Mutations in a minibinder against Bacillales RNA polymerase

The target was RNA polymerase from Bacillales, possibly a single domain of it.

Target sequence: MEKTVMRAIEGNEKAFRQLLYQHEAQMYRMAYIYVQHEQDALDVVQESALKAHQKLTTLQAPAHFTTWLTRIVINTAHDFLRKRGRMTYVDYDDLPEPVHIEEPTQLILADVLRVLSPQEKDVIILRFYYDYTISQTAEMLRLKLGTTKTILYRALQKLRNEMEASE

Starting binder sequence: MEEQRELFRTLKRNARRIRRENRGNGSARPKLRELDRLIRETQRRFDRGQEAPELIFEIIFLIVEIEIGQFDLDEAIAAQ

In silico complex, binder last:
């Protein structure tokens, strides 16, 4: 991967597309956790890919590619949520539910995670989808370690309550 | 099913790290044993082609409880 990342930094478009293909499914899963809507998640992935291409020169070392890309996806998802909250009063509950339409596979774990705030989702995704330690998660999100632990605790309590209610 | 298997793979890596970080921590030992049991049970379910979302969440809860347990102790000491 690092060799391919270096080639992409040097302007090799095929290398950059290869990196995106390798990460596309993970980017989609992450985006869906935030936006809870299939087309919105695809829009976040597309915008993230565009931003990654534009910002590739900001990548300081090839070894940081996955962390760097993860930050772009998280930030893009947050930007998307802020725009959706300001710009539309279309309630997803008011839209007709598709019937007998093939949909992208929904992430069953993402449904349980919808009770979490965006910041709680950030911490859960980094800790468990990306295997960052609590310290690394705090650094990624520019939070104090104690704050990050508190967010994890609140996320845990919300998830436990949700799982008990669905039993 | 692919999501659960990928998340489970990450949770197994988490569990290995948590075991290393709590080597010699006797108060975490019962939770570490339960974590190992849940991982084995989840693996058996996946080997049968079955989903195990409830076991995935139990593993997550337990990992956080082990990590936060040290946090609560540290905060209690700092408050003195």
């Amino acid at each position: 991967m690092e060799k391919t990342v270096m080639r992409a930094i040097e302007g090799n478009e095929k290398a950059f597309r290869q990196l995106l293909y390798q990460h596309e499914a993970q980017m989609y899963r992450m985006a869906y956790i935030y936006v809870q809507h299939e087309q919105d998640a695809l829009d976040v992935v597309q915008e993230s890919a565009l931003k990654a291409h534009q910002k590739l020169t900001t990548l300081q070392a090839p070894a940081h590619f996955t962390t760097w890309l993860t930050r772009i996806v998280i930030n893009t998802a947050h930007d998307f949520l802020r725009k959706r909250g300001r710009m539309t009063y279309v309630d997803y509950d008011d839209l007709p539910e598709p019937v007998h339409i093939e949909e992208p596979t929904q992430l069953i774990l993402a449904d349980v995670l919808r009770v979490l705030s965006p910041q709680e989702k950030d911490v859960i995704i980094l800790r468990f989808y990306y295997d960052y330690t609590i310290s690394q998660t705090a650094e990624m999100l520019r939070l104090k370690l104690g704050t990050t632990k508190t967010i994890l605790y609140r996320a845990l309590q919300k998830l436990r309550n949700e799982m008990e209610a669905s039993e | 099913m692919e999501e659960q298997r990928e998340l489970f793979r990450t949770l197994k890596r988490n569990a290995r790290r948590i075991r290393r970080e709590n080597r010699g921590n006797g108060s975490a030992r019962p939770k570490l044993r339960e974590l190992d049991r849940l991982i084995r049970e989840t693996q058996r379910r996946f080997d049968r082609g079955q989903e195990a979302p409830e076991l995935i969440f139990e593993i997550i809860f337990l990992i956080v409880e082990i990590e936060i347990g040290q946090f609560d102790l540290d905060e209690a000491i700092a408050a003195q």

All structures and effects on binding were computed with a model, and none was measured.

Round 1. V64A, in binder helix 3, was strongly favored by the calculation. Valine had touched target F128, L152 and L156, whereas alanine kept only L156. A gain from a smaller side chain suggested that valine crowded this hydrophobic patch. The mutant became the template.

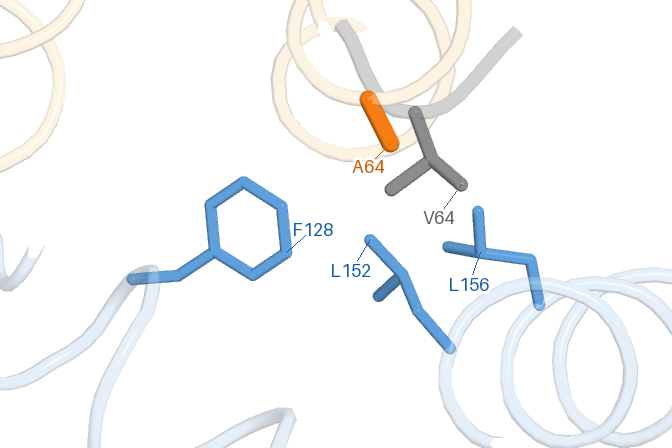
V64A beside target F128, L152 and L156, with the old side chain in gray, the new one in orange and target residues in blue. In every panel, a dashed line is a polar contact in that particular model; the description keeps to bonds found in a majority of the models.

Round 2. E67F, in helix 3, sent computed binding sharply down. The glutamate had formed a salt bridge with target R127 and a hydrogen bond to the backbone of target I134. Phenylalanine could make neither and found no stable contact in their place, so the template kept E67.

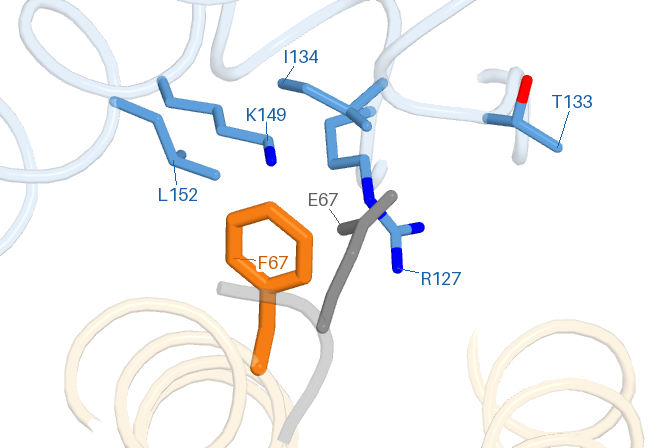
E67F with target R127, I134 and K149.

Round 3. I56D+F57Y+F71W, all in helix 3, made the design more likely to bind, by the model. W71 reached target I134 and L152 as well as K149, plausibly because of its larger ring. Y57 retained target L109, V112 and M163 and exchanged L159 for I108, while D56 gave up a marginal contact with L109. No mutation could be credited individually, and all three entered the template.

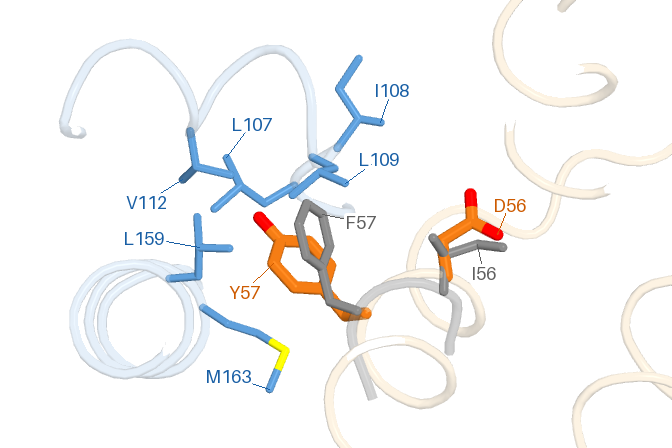
F57Y and I56D with target I108, L109, V112, L159 and M163.

Round 4. E67D was disfavored by the calculation. The shorter acid kept the salt bridge to target R127 and added contacts with target I134 and K149, although binder W71 lost I134. The contacts did not clearly explain the decline, and E67 stayed.

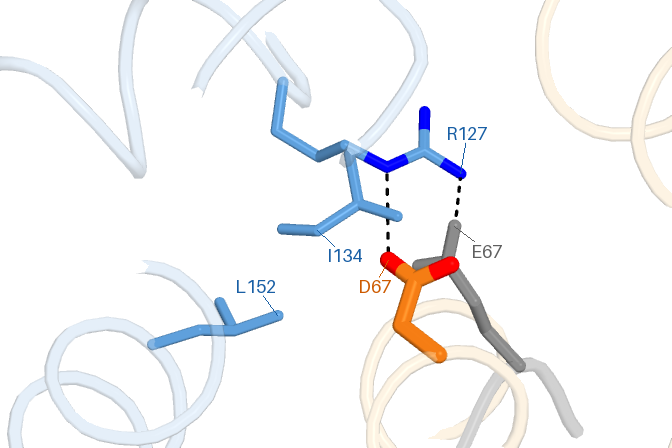
E67D with target R127, I134 and L152.

Round 5. Computed binding went up with P53V+E54R in helix 3. V53 added target L109 to the proline's contact with I108. E54 had only grazed target Q106, but R54 formed a salt bridge with E167 and hydrogen bonds to S166 and the M163 backbone. Binder Y57 also gained a hydrogen bond to target Y129. Either mutation could have contributed, and the pair was carried forward.

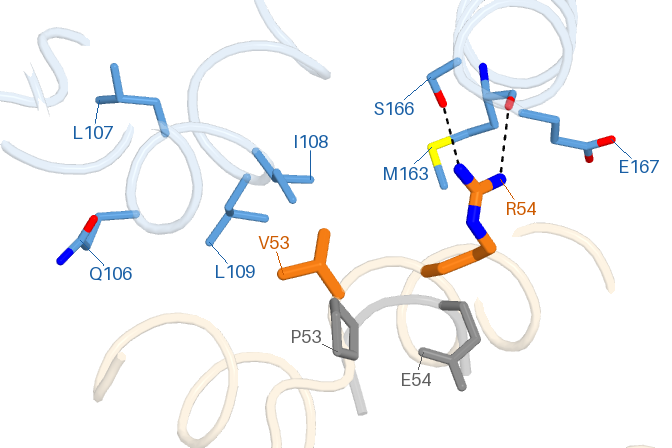
E54R and P53V with target I108, L109, M163, S166 and E167.

Round 6. N14E+W71F was strongly disfavored, and the model could not place the binder reliably. N14, in helix 1, had hydrogen-bonded to target R127 and D131, and W71 had covered target I134, K149 and L152. An acid beside D131 may have been repelled, but there was no dependable structure to check. The template was unchanged.

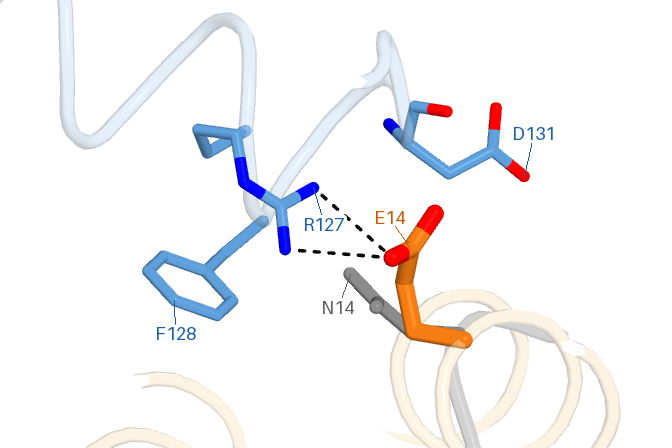
N14E with target R127, F128 and D131.

Round 7. L7I+R13L+R54M was expected to hurt binding considerably and was not kept. M54 still lay against target M163 and E167 but lacked the arginine's salt bridge and hydrogen bonds, a plausible cost. In helix 1, I7 added target L109 to its Y129 contact, and position 13 remained peripheral.

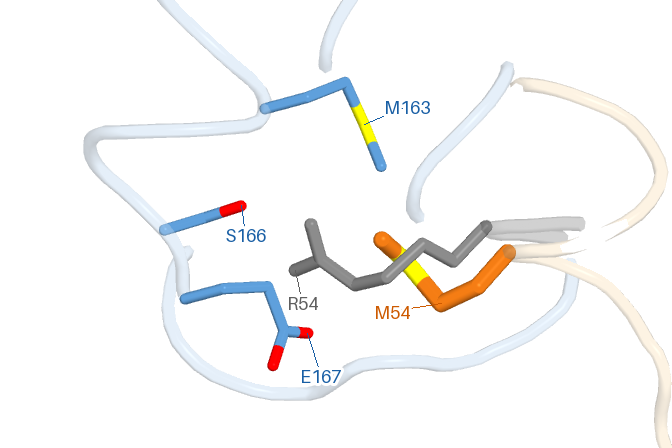
R54M with target M163, S166 and E167.

Round 8. With M1H+V53W+W71R, the design was much less likely to bind, by the model. R71 lost target I134 and L152 and put a positive charge beside target K149, probably an unfavorable pairing. W53 traded target L109 for M163, and the binder's first residue made no lasting contact in either form. The template stood.

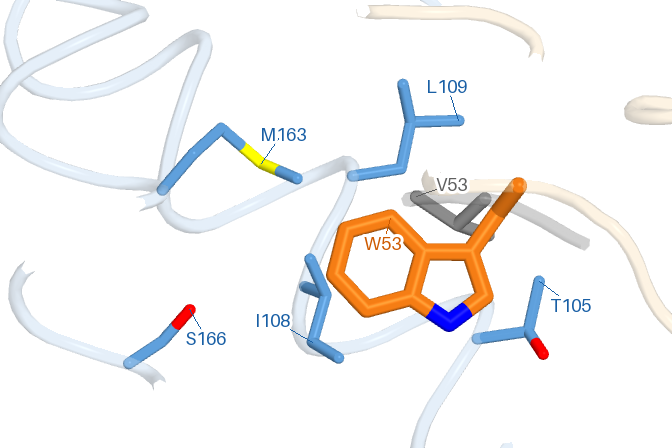
V53W with target I108, L109 and M163.

Round 9. Y57R+F61K lowered computed binding steeply and was discarded. These helix 3 rings had together covered target L109, V112, L156, L159, R160 and M163. Their charged replacements retained only M163, reaching instead toward target S166 and E164, and the binder shifted. The largely hydrophobic surface appeared poorly suited to charged side chains.

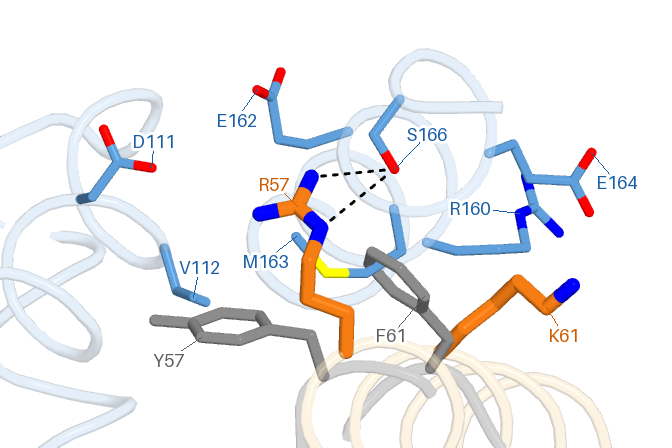
Y57R and F61K with target V112, R160, M163, E164 and S166, the old binder overlaid on the new pose.

Round 10. The calculation disfavored E6I+F61Y, leaving the template as it was. In helix 1, I6 touched target R29 as the glutamate had, but without a complementary charge. Y61 gained a hydrogen bond to target R160 and lost L159 and M163, suggesting that the hydroxyl came at the expense of hydrophobic packing.

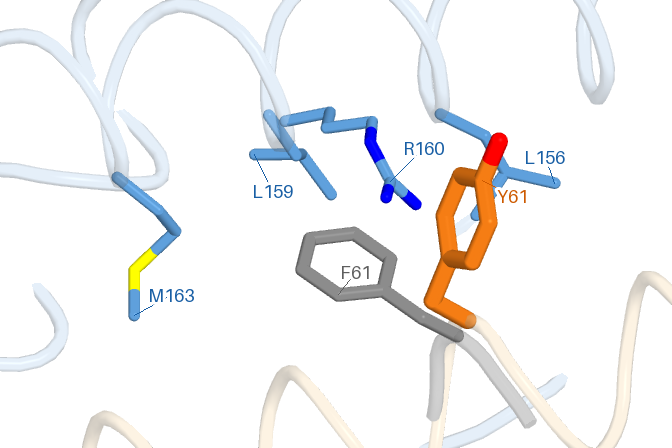
F61Y with target L156, L159, R160 and M163.

Round 11. I18L+F61Y+I63V was expected to hurt substantially and was dropped. Y61 again lost target L159 and M163, this time with no hydrogen bond in return. The smaller V63 still met target F128, while L18, in helix 1, lost a faint contact with target R127. Their shares of the decline could not be separated.

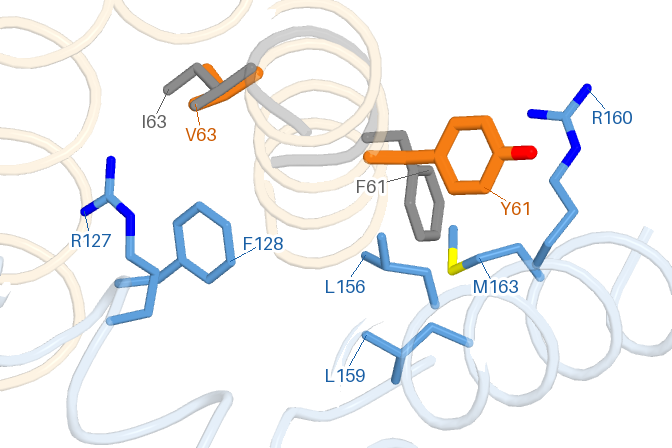
F61Y and I63V with target F128, L156, L159, R160 and M163.

Round 12. Computed binding went down with T10S+W71F, and neither was adopted. In helix 1, S10 hydrogen-bonded to the backbone of target F128 and Y129 but lost the threonine's contacts with Y130 and D131. F71 only brushed target K149 and no longer reached I134 or L152. Both smaller residues thus covered less of the target, which may explain the result.

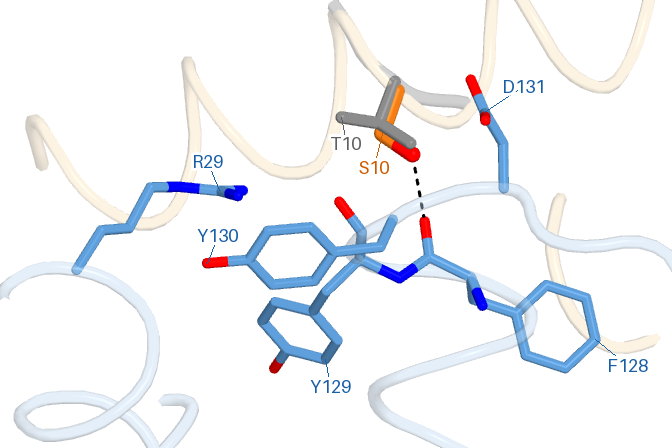
T10S with target F128, Y129, Y130 and D131.

Round 13. R17N+E65F+E67A made binding far less likely, by the model, and gave no trustworthy placement. In the template, R17 in helix 1 paired with target D131, while E65 and E67 in helix 3 paired with target R160 and R127. Removing these charges together probably cost too much electrostatic attraction, and the template retained them.

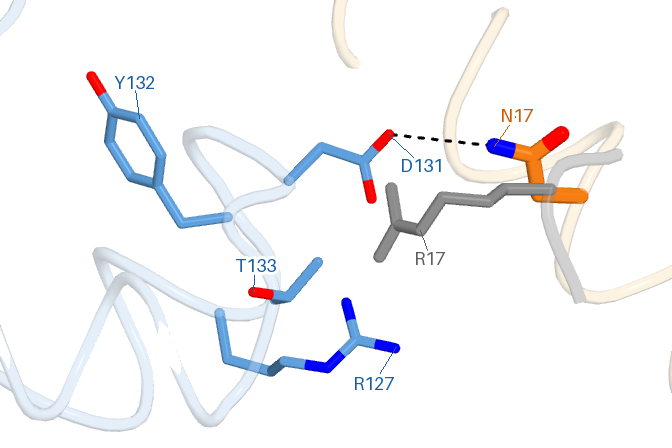
R17N with target R127, D131 and T133.

Round 14. L7Y+L11M+F61Y was heavily disfavored by the calculation and set aside. Y7 extended to target R29 and I33, where binder E3 lost its contacts, so the ring may have displaced it. M11, also in helix 1, preserved the contact with target F128. Y61 hydrogen-bonded to target R160 but once more lost L159 and M163.

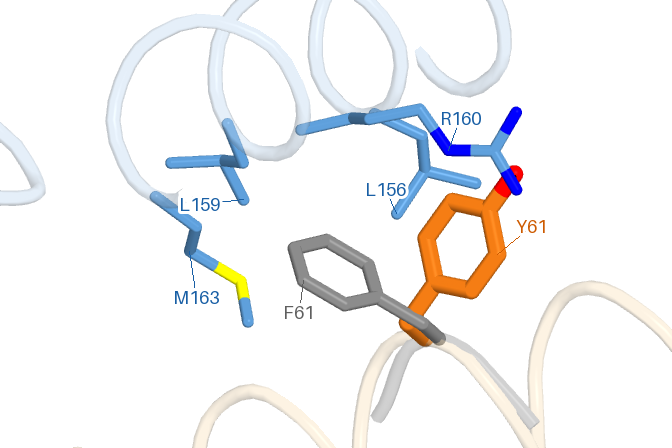
F61Y with target L156, L159, R160 and M163.

Round 15. N14S+Y57F+A64V produced a large fall in computed binding and did not replace the template. S14 kept a hydrogen bond to target D131 but none to R127. F57 gained target L113 and lost the hydrogen bond to Y129. V64 regained target F128 and L152, restoring the possible crowding inferred in round 1.

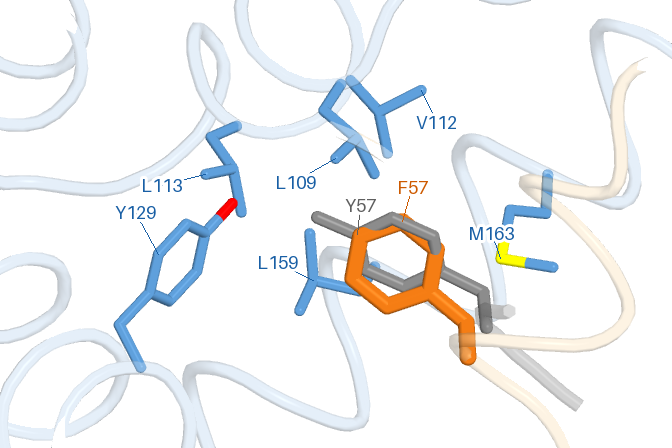
Y57F with target L109, V112, L113, Y129, L159 and M163.

Round 16. R54Q+I63H was expected to hurt markedly and was not retained. Q54 merely skimmed target L107 and M163, giving up the arginine's bonds to M163, S166 and E167. H63 still touched target F128, though its more polar ring probably suited that neighbor less well than isoleucine.

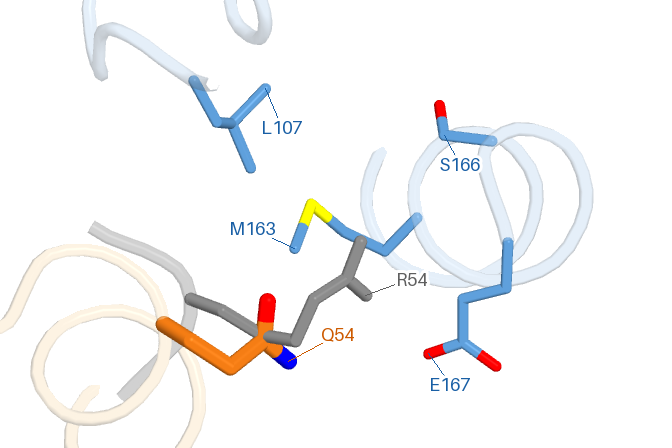
R54Q with target L107, M163, S166 and E167.

Round 17. N14S+E67D left the design less likely to bind, by the model, and the template held. S14 hydrogen-bonded to target R127 and D131 but missed the R127 backbone, and D67 kept its salt bridge to R127. Because E67D alone had been disfavored on an earlier template, the serine's contribution was uncertain.

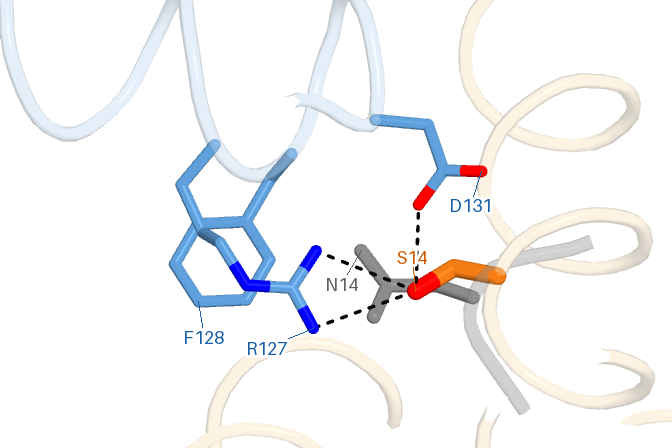
N14S with target R127, F128 and D131.

Round 18. E6D+L7Y+R17Q, all in helix 1, was strongly disfavored by the calculation and was not carried forward. D6 hardly reached target R29, and Y7 touched only target Y129, as leucine had. Q17 lost the salt bridge to target D131, and binder E3 lost its own to R29. Weaker charge pairing along this helix was a plausible cause.

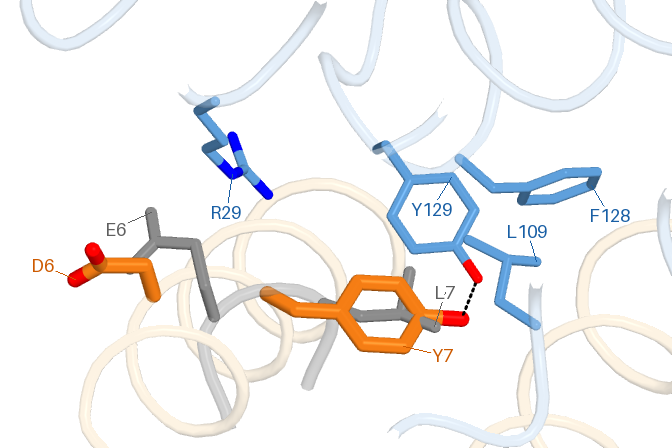
L7Y and E6D with target R29, L109, F128 and Y129.

The best design was the template from round 5, carrying P53V+E54R+I56D+F57Y+V64A+F71W. The model placed it confidently and rated it far more likely to bind than the starting design.

Final binder sequence: MEEQRELFRTLKRNARRIRRENRGNGSARPKLRELDRLIRETQRRFDRGQEAVRLDYEIIFLIAEIEIGQWDLDEAIAAQ

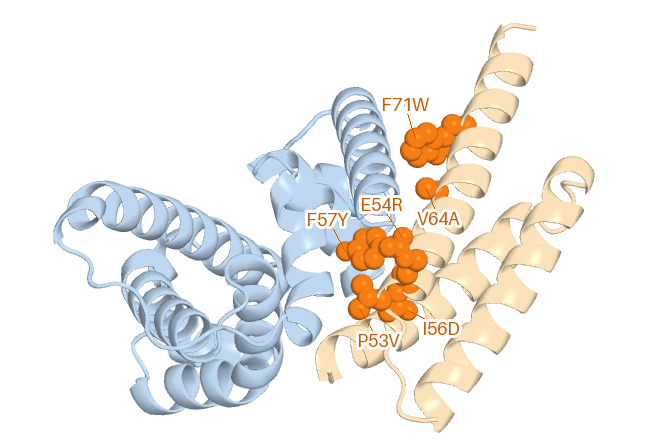
The final complex, with the target in pale blue, the binder in pale orange and side chains that differ from the start as orange spheres.

The predictions favored a hydrophobic face on binder helix 3, sized to fit the target. This meant alanine at 64 against target L156, phenylalanine at 61 against L156, L159 and M163, and tryptophan at 71 across I134, K149 and L152. Binder V53 and Y57 covered target I108, L109 and V112 between them, while L11, I60 and I63 surrounded target F128.

Around this face, the favored design had complementary polar residues. Binder R54 paired with target E167, E67 with R127, E65 with R160, R17 with D131 and E3 with R29. Binder N14 hydrogen-bonded to target R127 and D131, and T10 to the Y129 backbone.

The predictions argued against valine at binder position 64 and against aspartate or phenylalanine at 67, the only preferences tested singly. With less certainty, since other mutations accompanied them, they also argued against tyrosine at 7 or 61, positive charge at 57, 61 or 71, an acid at 14, and neutral residues at 17 or 54.